# Editing a nanobody against a GFA family protein

The site on this GFA family protein from Alphaproteobacteria poses a mixed chemical problem. Aromatic and aliphatic side chains lie among basic residues, an aspartate and exposed backbone, so a binder has to cover greasy surface without burying polar groups that lack partners. The binder is a nanobody (VHH), numbered sequentially along its chain. All structures and binding outcomes here are computed, not measured.

Target sequence: MSELQLDGGCLCGAVRFECRSKVLNAYKCHCRECQQSSGGGFMGVMWVHDRGFRFVKGEPKFHMSVPSAGRELHRGFCADCGATVIVRNTAAKGLLFIVPSALDDPSVFAPRMEIWTGRAYGWDLIDATTPTFEGQPSDQEMLSFATF

Starting nanobody: EVQLVESGGGLVQAGDSLRLSCTASGRTFKLLSMAWFRQAPGKEREFVSVIYLIDGYTDYADSVRGRFSISADSAKNTVYLQMNSLKPEDTAVYYCAVSNRLYFFSDDDEDEYTHWGQGTQVTVSS

At the start, the binder's CDR1 loop meets target Q140, L143, A146 and F148. CDR2 reaches target R51, K93, L95 and F148, while CDR3 covers a surface that includes target W47, R71, A91 and D139.

## Step 1: Y to D at position 52, L to Y at position 102

Relative to the starting design, this pair is predicted to bind worse. Before the edits, Y52 in CDR2 rests against target K93, while L102 in CDR3 lies against target W47 and D139 and hydrogen-bonds to D139 through its backbone. The variant cannot be placed reliably, so its contacts offer no explanation. Neither edit is kept.

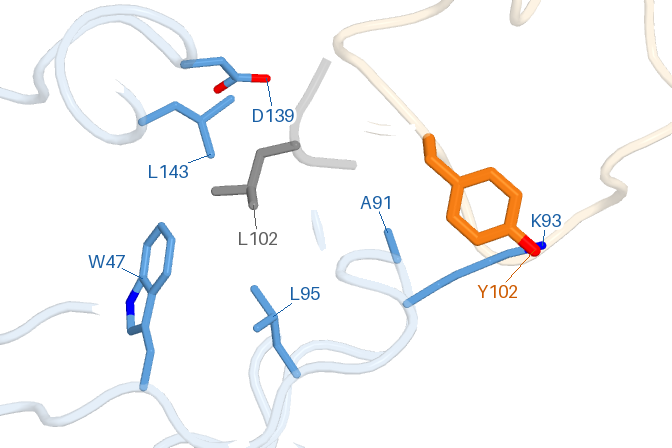
L to Y at position 102, laid onto the earlier pose near target W47, L95, D139 and L143, with the old side chain gray, the new one orange and target residues blue. Each close-up shows one of several predicted models, with close polar atoms joined by dashes; the text follows the consensus of the predictions, so the two can differ.

## Step 2: I to V at position 54, F to E at position 104

Incorporating these edits is predicted to reduce affinity. I54 in CDR2 touches target L95 and F148, and F104 in CDR3 shares a backbone-to-backbone hydrogen bond with target A91. Both replacements offer less hydrophobic surface, a possible cost, but no dependable pose shows this. The starting design stays.

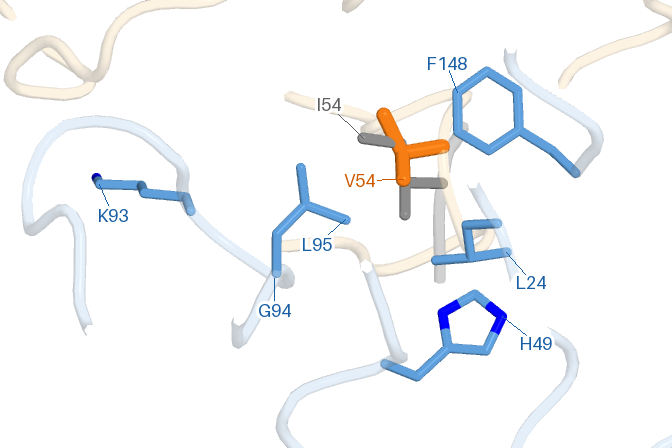
I to V at position 54, near target L24, H49, L95 and F148.

## Step 3: L to D at position 102, D to E at position 107

With these CDR3 edits, the binder is modelled as binding more weakly than the starting design. Binder D107 originally forms a salt bridge with target K93, and glutamate preserves its charge. Aspartate at 102 would put an acid beside target W47 and the already acidic D139. That looks the likelier penalty, though the pose is uncertain and the edits are not separated. Both are dropped.

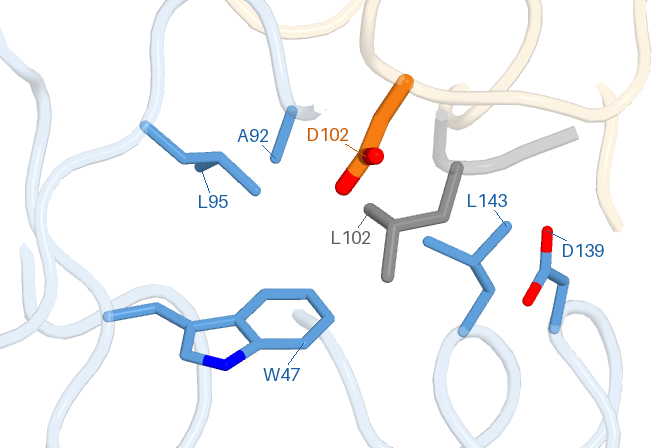
L to D at position 102, laid onto the earlier pose near target W47, L95, D139 and L143.

## Step 4: I to L at position 54, D to S at position 55

From what the model says, this CDR2 pair likely enhances binding. Binder L54 keeps the contacts with target L95 and F148 and adds L24, W47 and A146. Binder S55 gives up the salt bridge to target R51 but retains a backbone hydrogen bond to it. It also gains hydrogen bonds to target H49 and the K93 backbone, and settles against G94 and L95.

Nearby, binder Y57 comes to lie on target K93 and G94, while binder K30 loses its hydrogen bond to the target A146 backbone. A differently branched hydrophobe and a smaller, neutral neighbour may seat the loop more closely, although neither earns the credit alone. Both edits are carried forward.

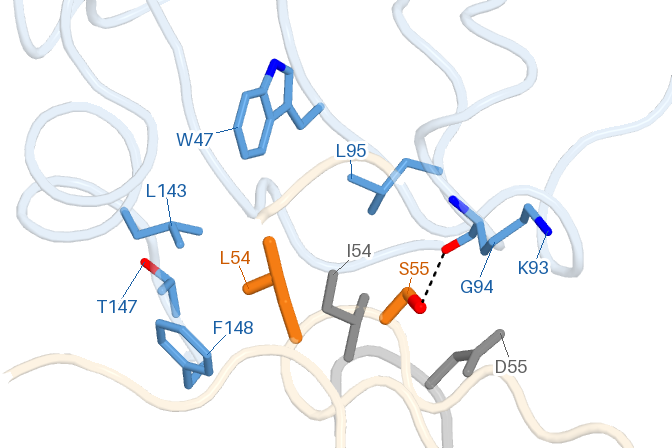
I to L at position 54 and D to S at position 55, near target W47, K93, G94, L95 and F148.

## Step 5: L to Y at position 54, L to I at position 102

When these edits are applied, binding is expected to weaken sharply. Binder Y54 hydrogen-bonds to target H49 and K93 but loses L24, W47 and A146. Binder I102 keeps leucine's contacts and adds target M142 and L143. In CDR1, F29 and K30 lose their hold on target Q140, and K30 also leaves target F148. The altered shapes may shift the binder enough to outweigh the new contacts. Neither edit is kept.

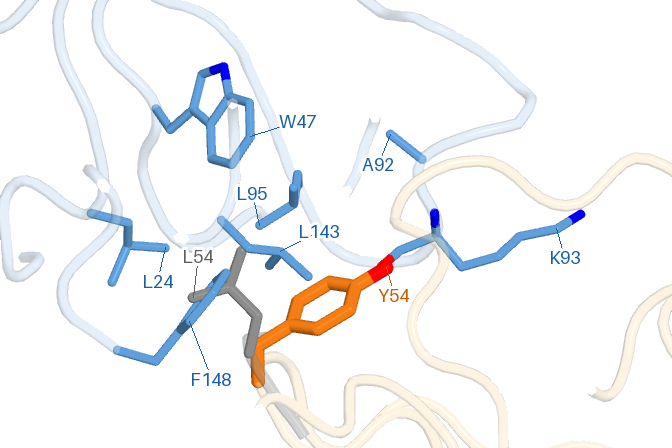
L to Y at position 54, near target L24, W47, K93, L95 and F148.

## Step 6: Y to F at position 57, N to I at position 100

Relative to the best design so far, this pair is predicted to bind about the same. F57 in CDR2 covers target K93 and G94 as tyrosine does, suggesting that the hydroxyl adds little. I100 in CDR3 keeps the hydrogen bond to target Q140, which uses the binder's backbone and so can survive a new side chain. The edits are not adopted.

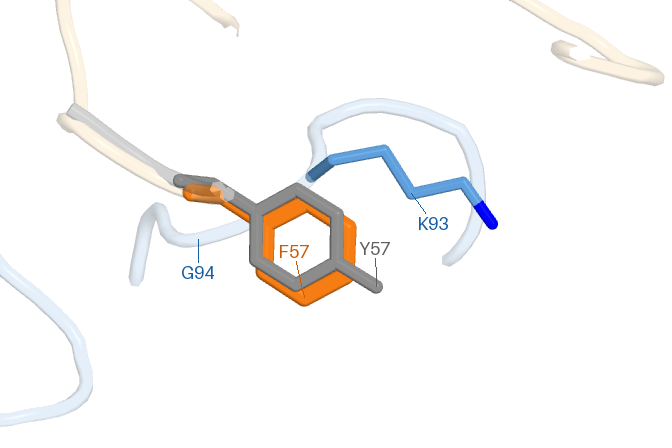
Y to F at position 57, beside target K93 and G94.

## Step 7: L to I at position 31

Incorporating this CDR1 edit is predicted to reduce affinity greatly. Binder L31 only grazes target F148, yet the isoleucine variant has no trustworthy pose. So light a contact does not explain the loss. Branching closer to the backbone might disturb the loop's shape. L31 stays.

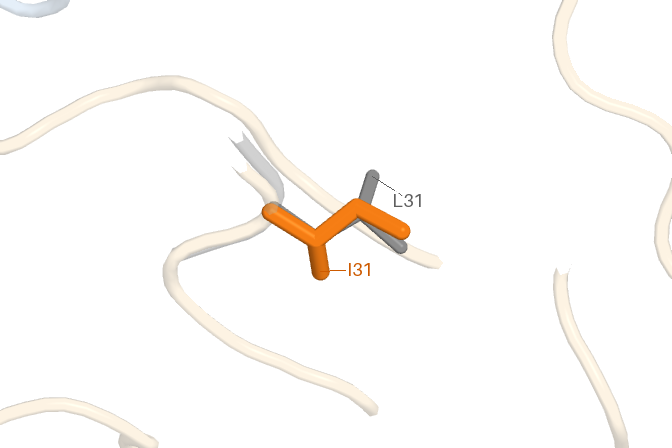
L to I at position 31, with no target residue close enough to be drawn.

## Step 8: Y to E at position 52, L to K at position 54

This variant is computed to bind far more weakly than the best design so far. The edits remove the binder's ring beside target K93 and its leucine among target L24, W47, L95, A146 and F148. Burying lysine's charge in that hydrophobic patch would plausibly be costly, but the new pose is unresolved and the glutamate may contribute. Both edits are discarded.

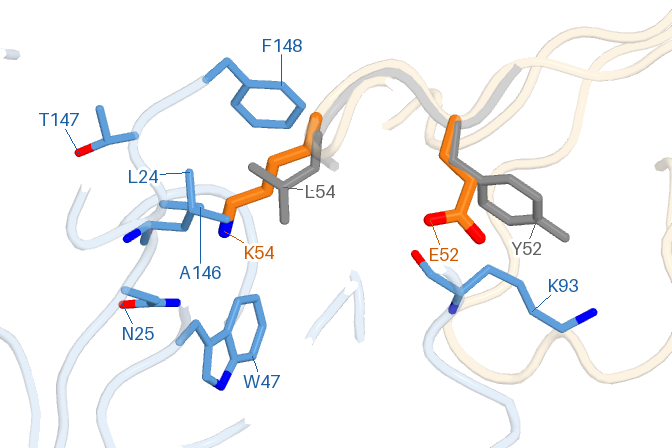
L to K at position 54 and Y to E at position 52, laid onto the earlier pose near target L24, W47, K93 and F148.

## Step 9: L to I at position 54, Y to I at position 103

From what the model says, these edits likely diminish binding. Binder I54 holds target W47, L95 and F148 but lets go of L24 and A146. In CDR3, I103 retains target R71, A91 and A92 without reaching N89 or D139 as tyrosine does. Binder F104 also loses its backbone hydrogen bond to target A91. Reduced coverage by either loop could account for the result, and neither edit is kept.

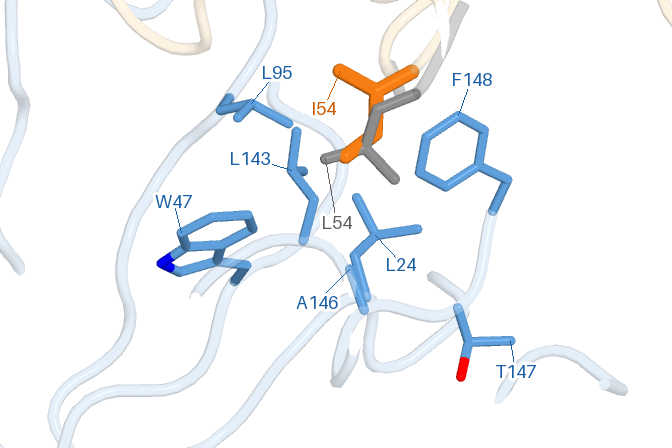
L to I at position 54, near target L24, W47, L95, A146 and F148.

## Step 10: G to E at position 56

When this CDR2 edit is applied, binding is expected to strengthen. Binder G56 scarcely reaches target R51, whereas E56 lies against H49 and R51 and forms a salt bridge with the arginine. The gain belongs to this single edit, probably because it adds packing and gives target R51 the acidic partner it has lacked since step 4. E56 is carried forward.

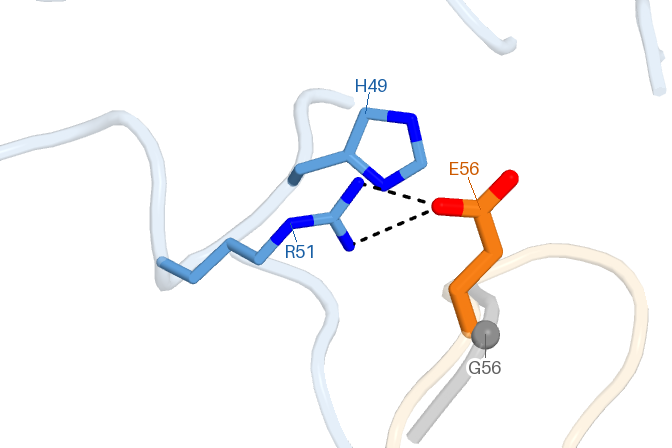
G to E at position 56, beside target H49 and R51.

## Step 11: N to S at position 100, F to E at position 105

Relative to the best design so far, these CDR3 edits leave predicted binding about the same. Binder S100 preserves the backbone hydrogen bond to target Q140, just as isoleucine does. Neither residue at binder position 105 makes a lasting target contact in this comparison, which may explain why so different a side chain is tolerated. N100 and F105 remain.

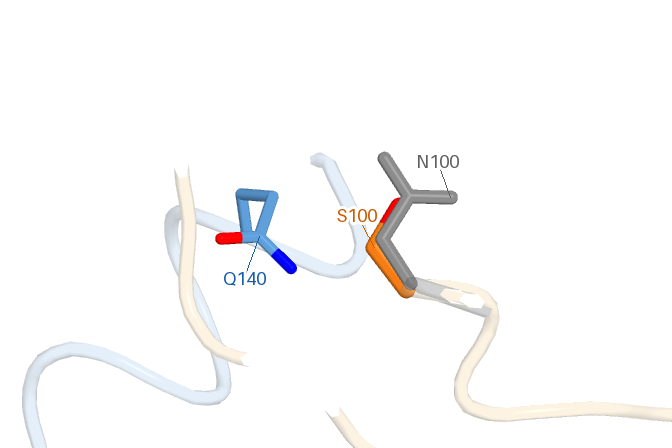
N to S at position 100, beside target Q140.

## Step 12: L to V at position 32, Y to S at position 52

Incorporating these edits is predicted to boost affinity. V32 in CDR1 still touches target L143, while S52 in CDR2 gives up target K93 and finds no steady partner. Binder L102 gains target L143, but binder L54 loses target L24 and A146, and binder S55 loses its backbone hydrogen bond to target R51.

These contacts do not readily explain the gain. Smaller side chains may let the loops settle more comfortably, though the two effects cannot be separated. Both edits are carried forward.

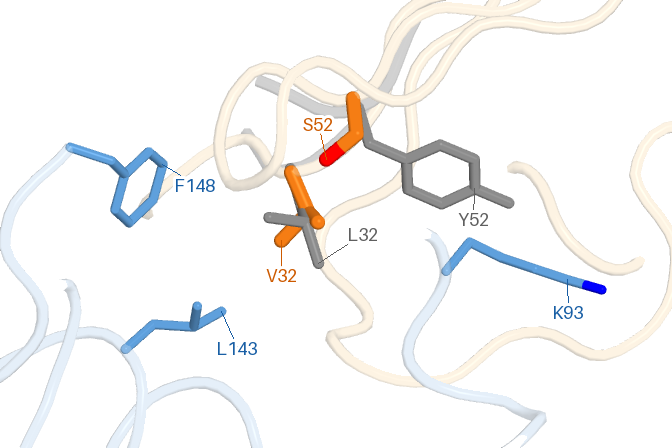
L to V at position 32 and Y to S at position 52, near target K93, L143 and F148.

## Step 13: L to F at position 102

With phenylalanine here, the binder is modelled as binding more weakly than the best design so far. Binder F102 keeps leucine's contacts with target W47, D139 and L143 and adds A92 and L95. Its neighbour Y103, however, loses target A92 and D139. The larger ring appears to gain surface at the tyrosine's expense, and the edit is dropped.

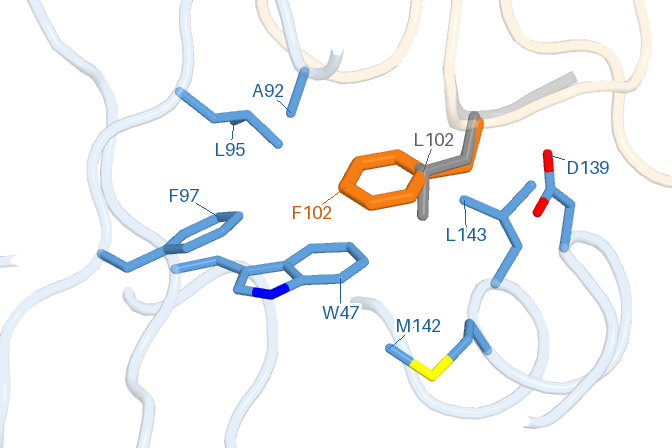
L to F at position 102, near target W47, A92, L95, D139 and L143.

## Step 14: L to S at position 102

When this edit is applied, binding is expected to weaken greatly. Binder S102 touches and hydrogen-bonds to target D139 but no longer reaches W47 or L143. Binder Y103 shifts onto target W47 and leaves R71, N89 and A91, while binder F104 picks up R71 and A91. The polar contact and rearranged rings apparently cannot replace leucine's hydrophobic bulk. L102 stays.

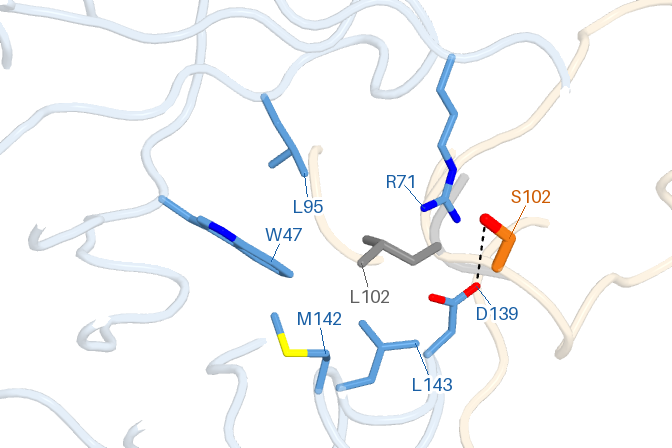
L to S at position 102, near target W47, R71, D139 and L143.

## Step 15: S to F at position 55, L to Q at position 102

From what the model says, this pair likely diminishes binding by a wide margin. Binder F55 keeps target G94 and L95 and adds F148, but forfeits the hydrogen bonds to H49 and K93. Binder Q102 retains only target L143, losing W47 and D139.

Elsewhere, binder K30 and L53 leave target F148, binder V32 leaves target L143, and binder R101 approaches the like-charged target R71. New links from binder K30 to target A146 and binder D107 to target K93 seem not to compensate. Either edit could drive this disruption, and neither is kept.

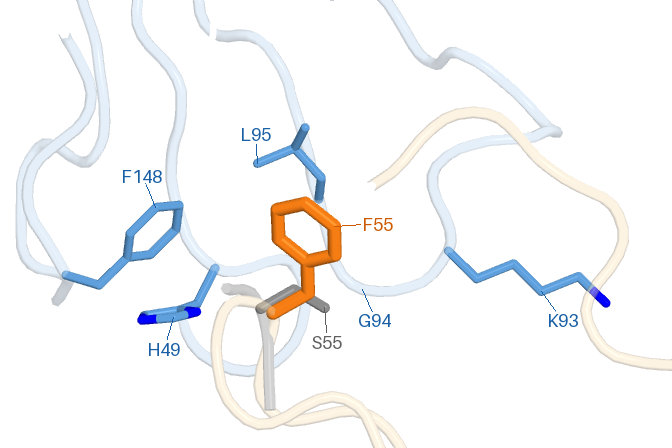
S to F at position 55, near target H49, K93, G94, L95 and F148.

## The resulting design

The best design overall comes from step 12 and is predicted to bind far better than the start, with a confidently modelled interface. It carries L to V at position 32, Y to S at position 52, I to L at position 54, D to S at position 55 and G to E at position 56.

Final nanobody: EVQLVESGGGLVQAGDSLRLSCTASGRTFKLVSMAWFRQAPGKEREFVSVISLLSEYTDYADSVRGRFSISADSAKNTVYLQMNSLKPEDTAVYYCAVSNRLYFFSDDDEDEYTHWGQGTQVTVSS

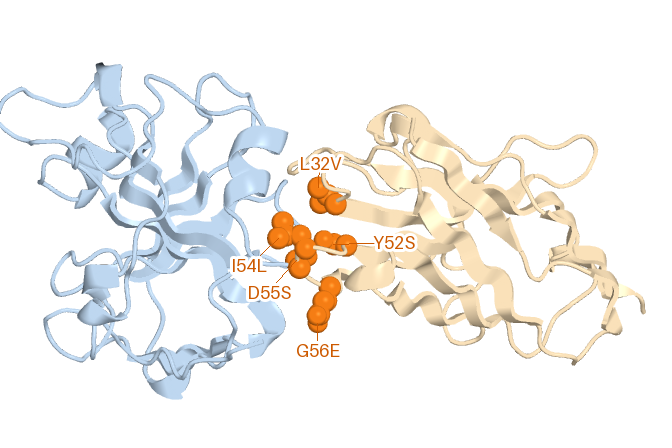
The final complex, with the target pale blue, the binder pale orange and side chains that differ from the start as orange spheres.

## What this target wants from a binder

The predictions favor medium-sized hydrophobic side chains around target W47, with binder L54 also covering L95 and F148 and binder L102 reaching D139 and L143. The case for leucine is clearest at 102, where phenylalanine and serine each fare worse alone. Position 54 is only ever edited alongside another.

Beside this patch, they favor a small polar residue at binder position 55 and glutamate at 56, facing target H49 and R51. The smaller pair V32 and S52 is also preferred. Binder Y103 spans target R71, N89 and D139, while binder K30 holds target Q140, L143 and F148. Binder positions 57, 100 and 105 tolerate the paired substitutions tried.

The predictions argue against charged or aromatic residues at binder positions 54 and 102, polar residues at 102, and isoleucine at 31. They also give little reason to pursue extra contacts that displace a neighbour from its own.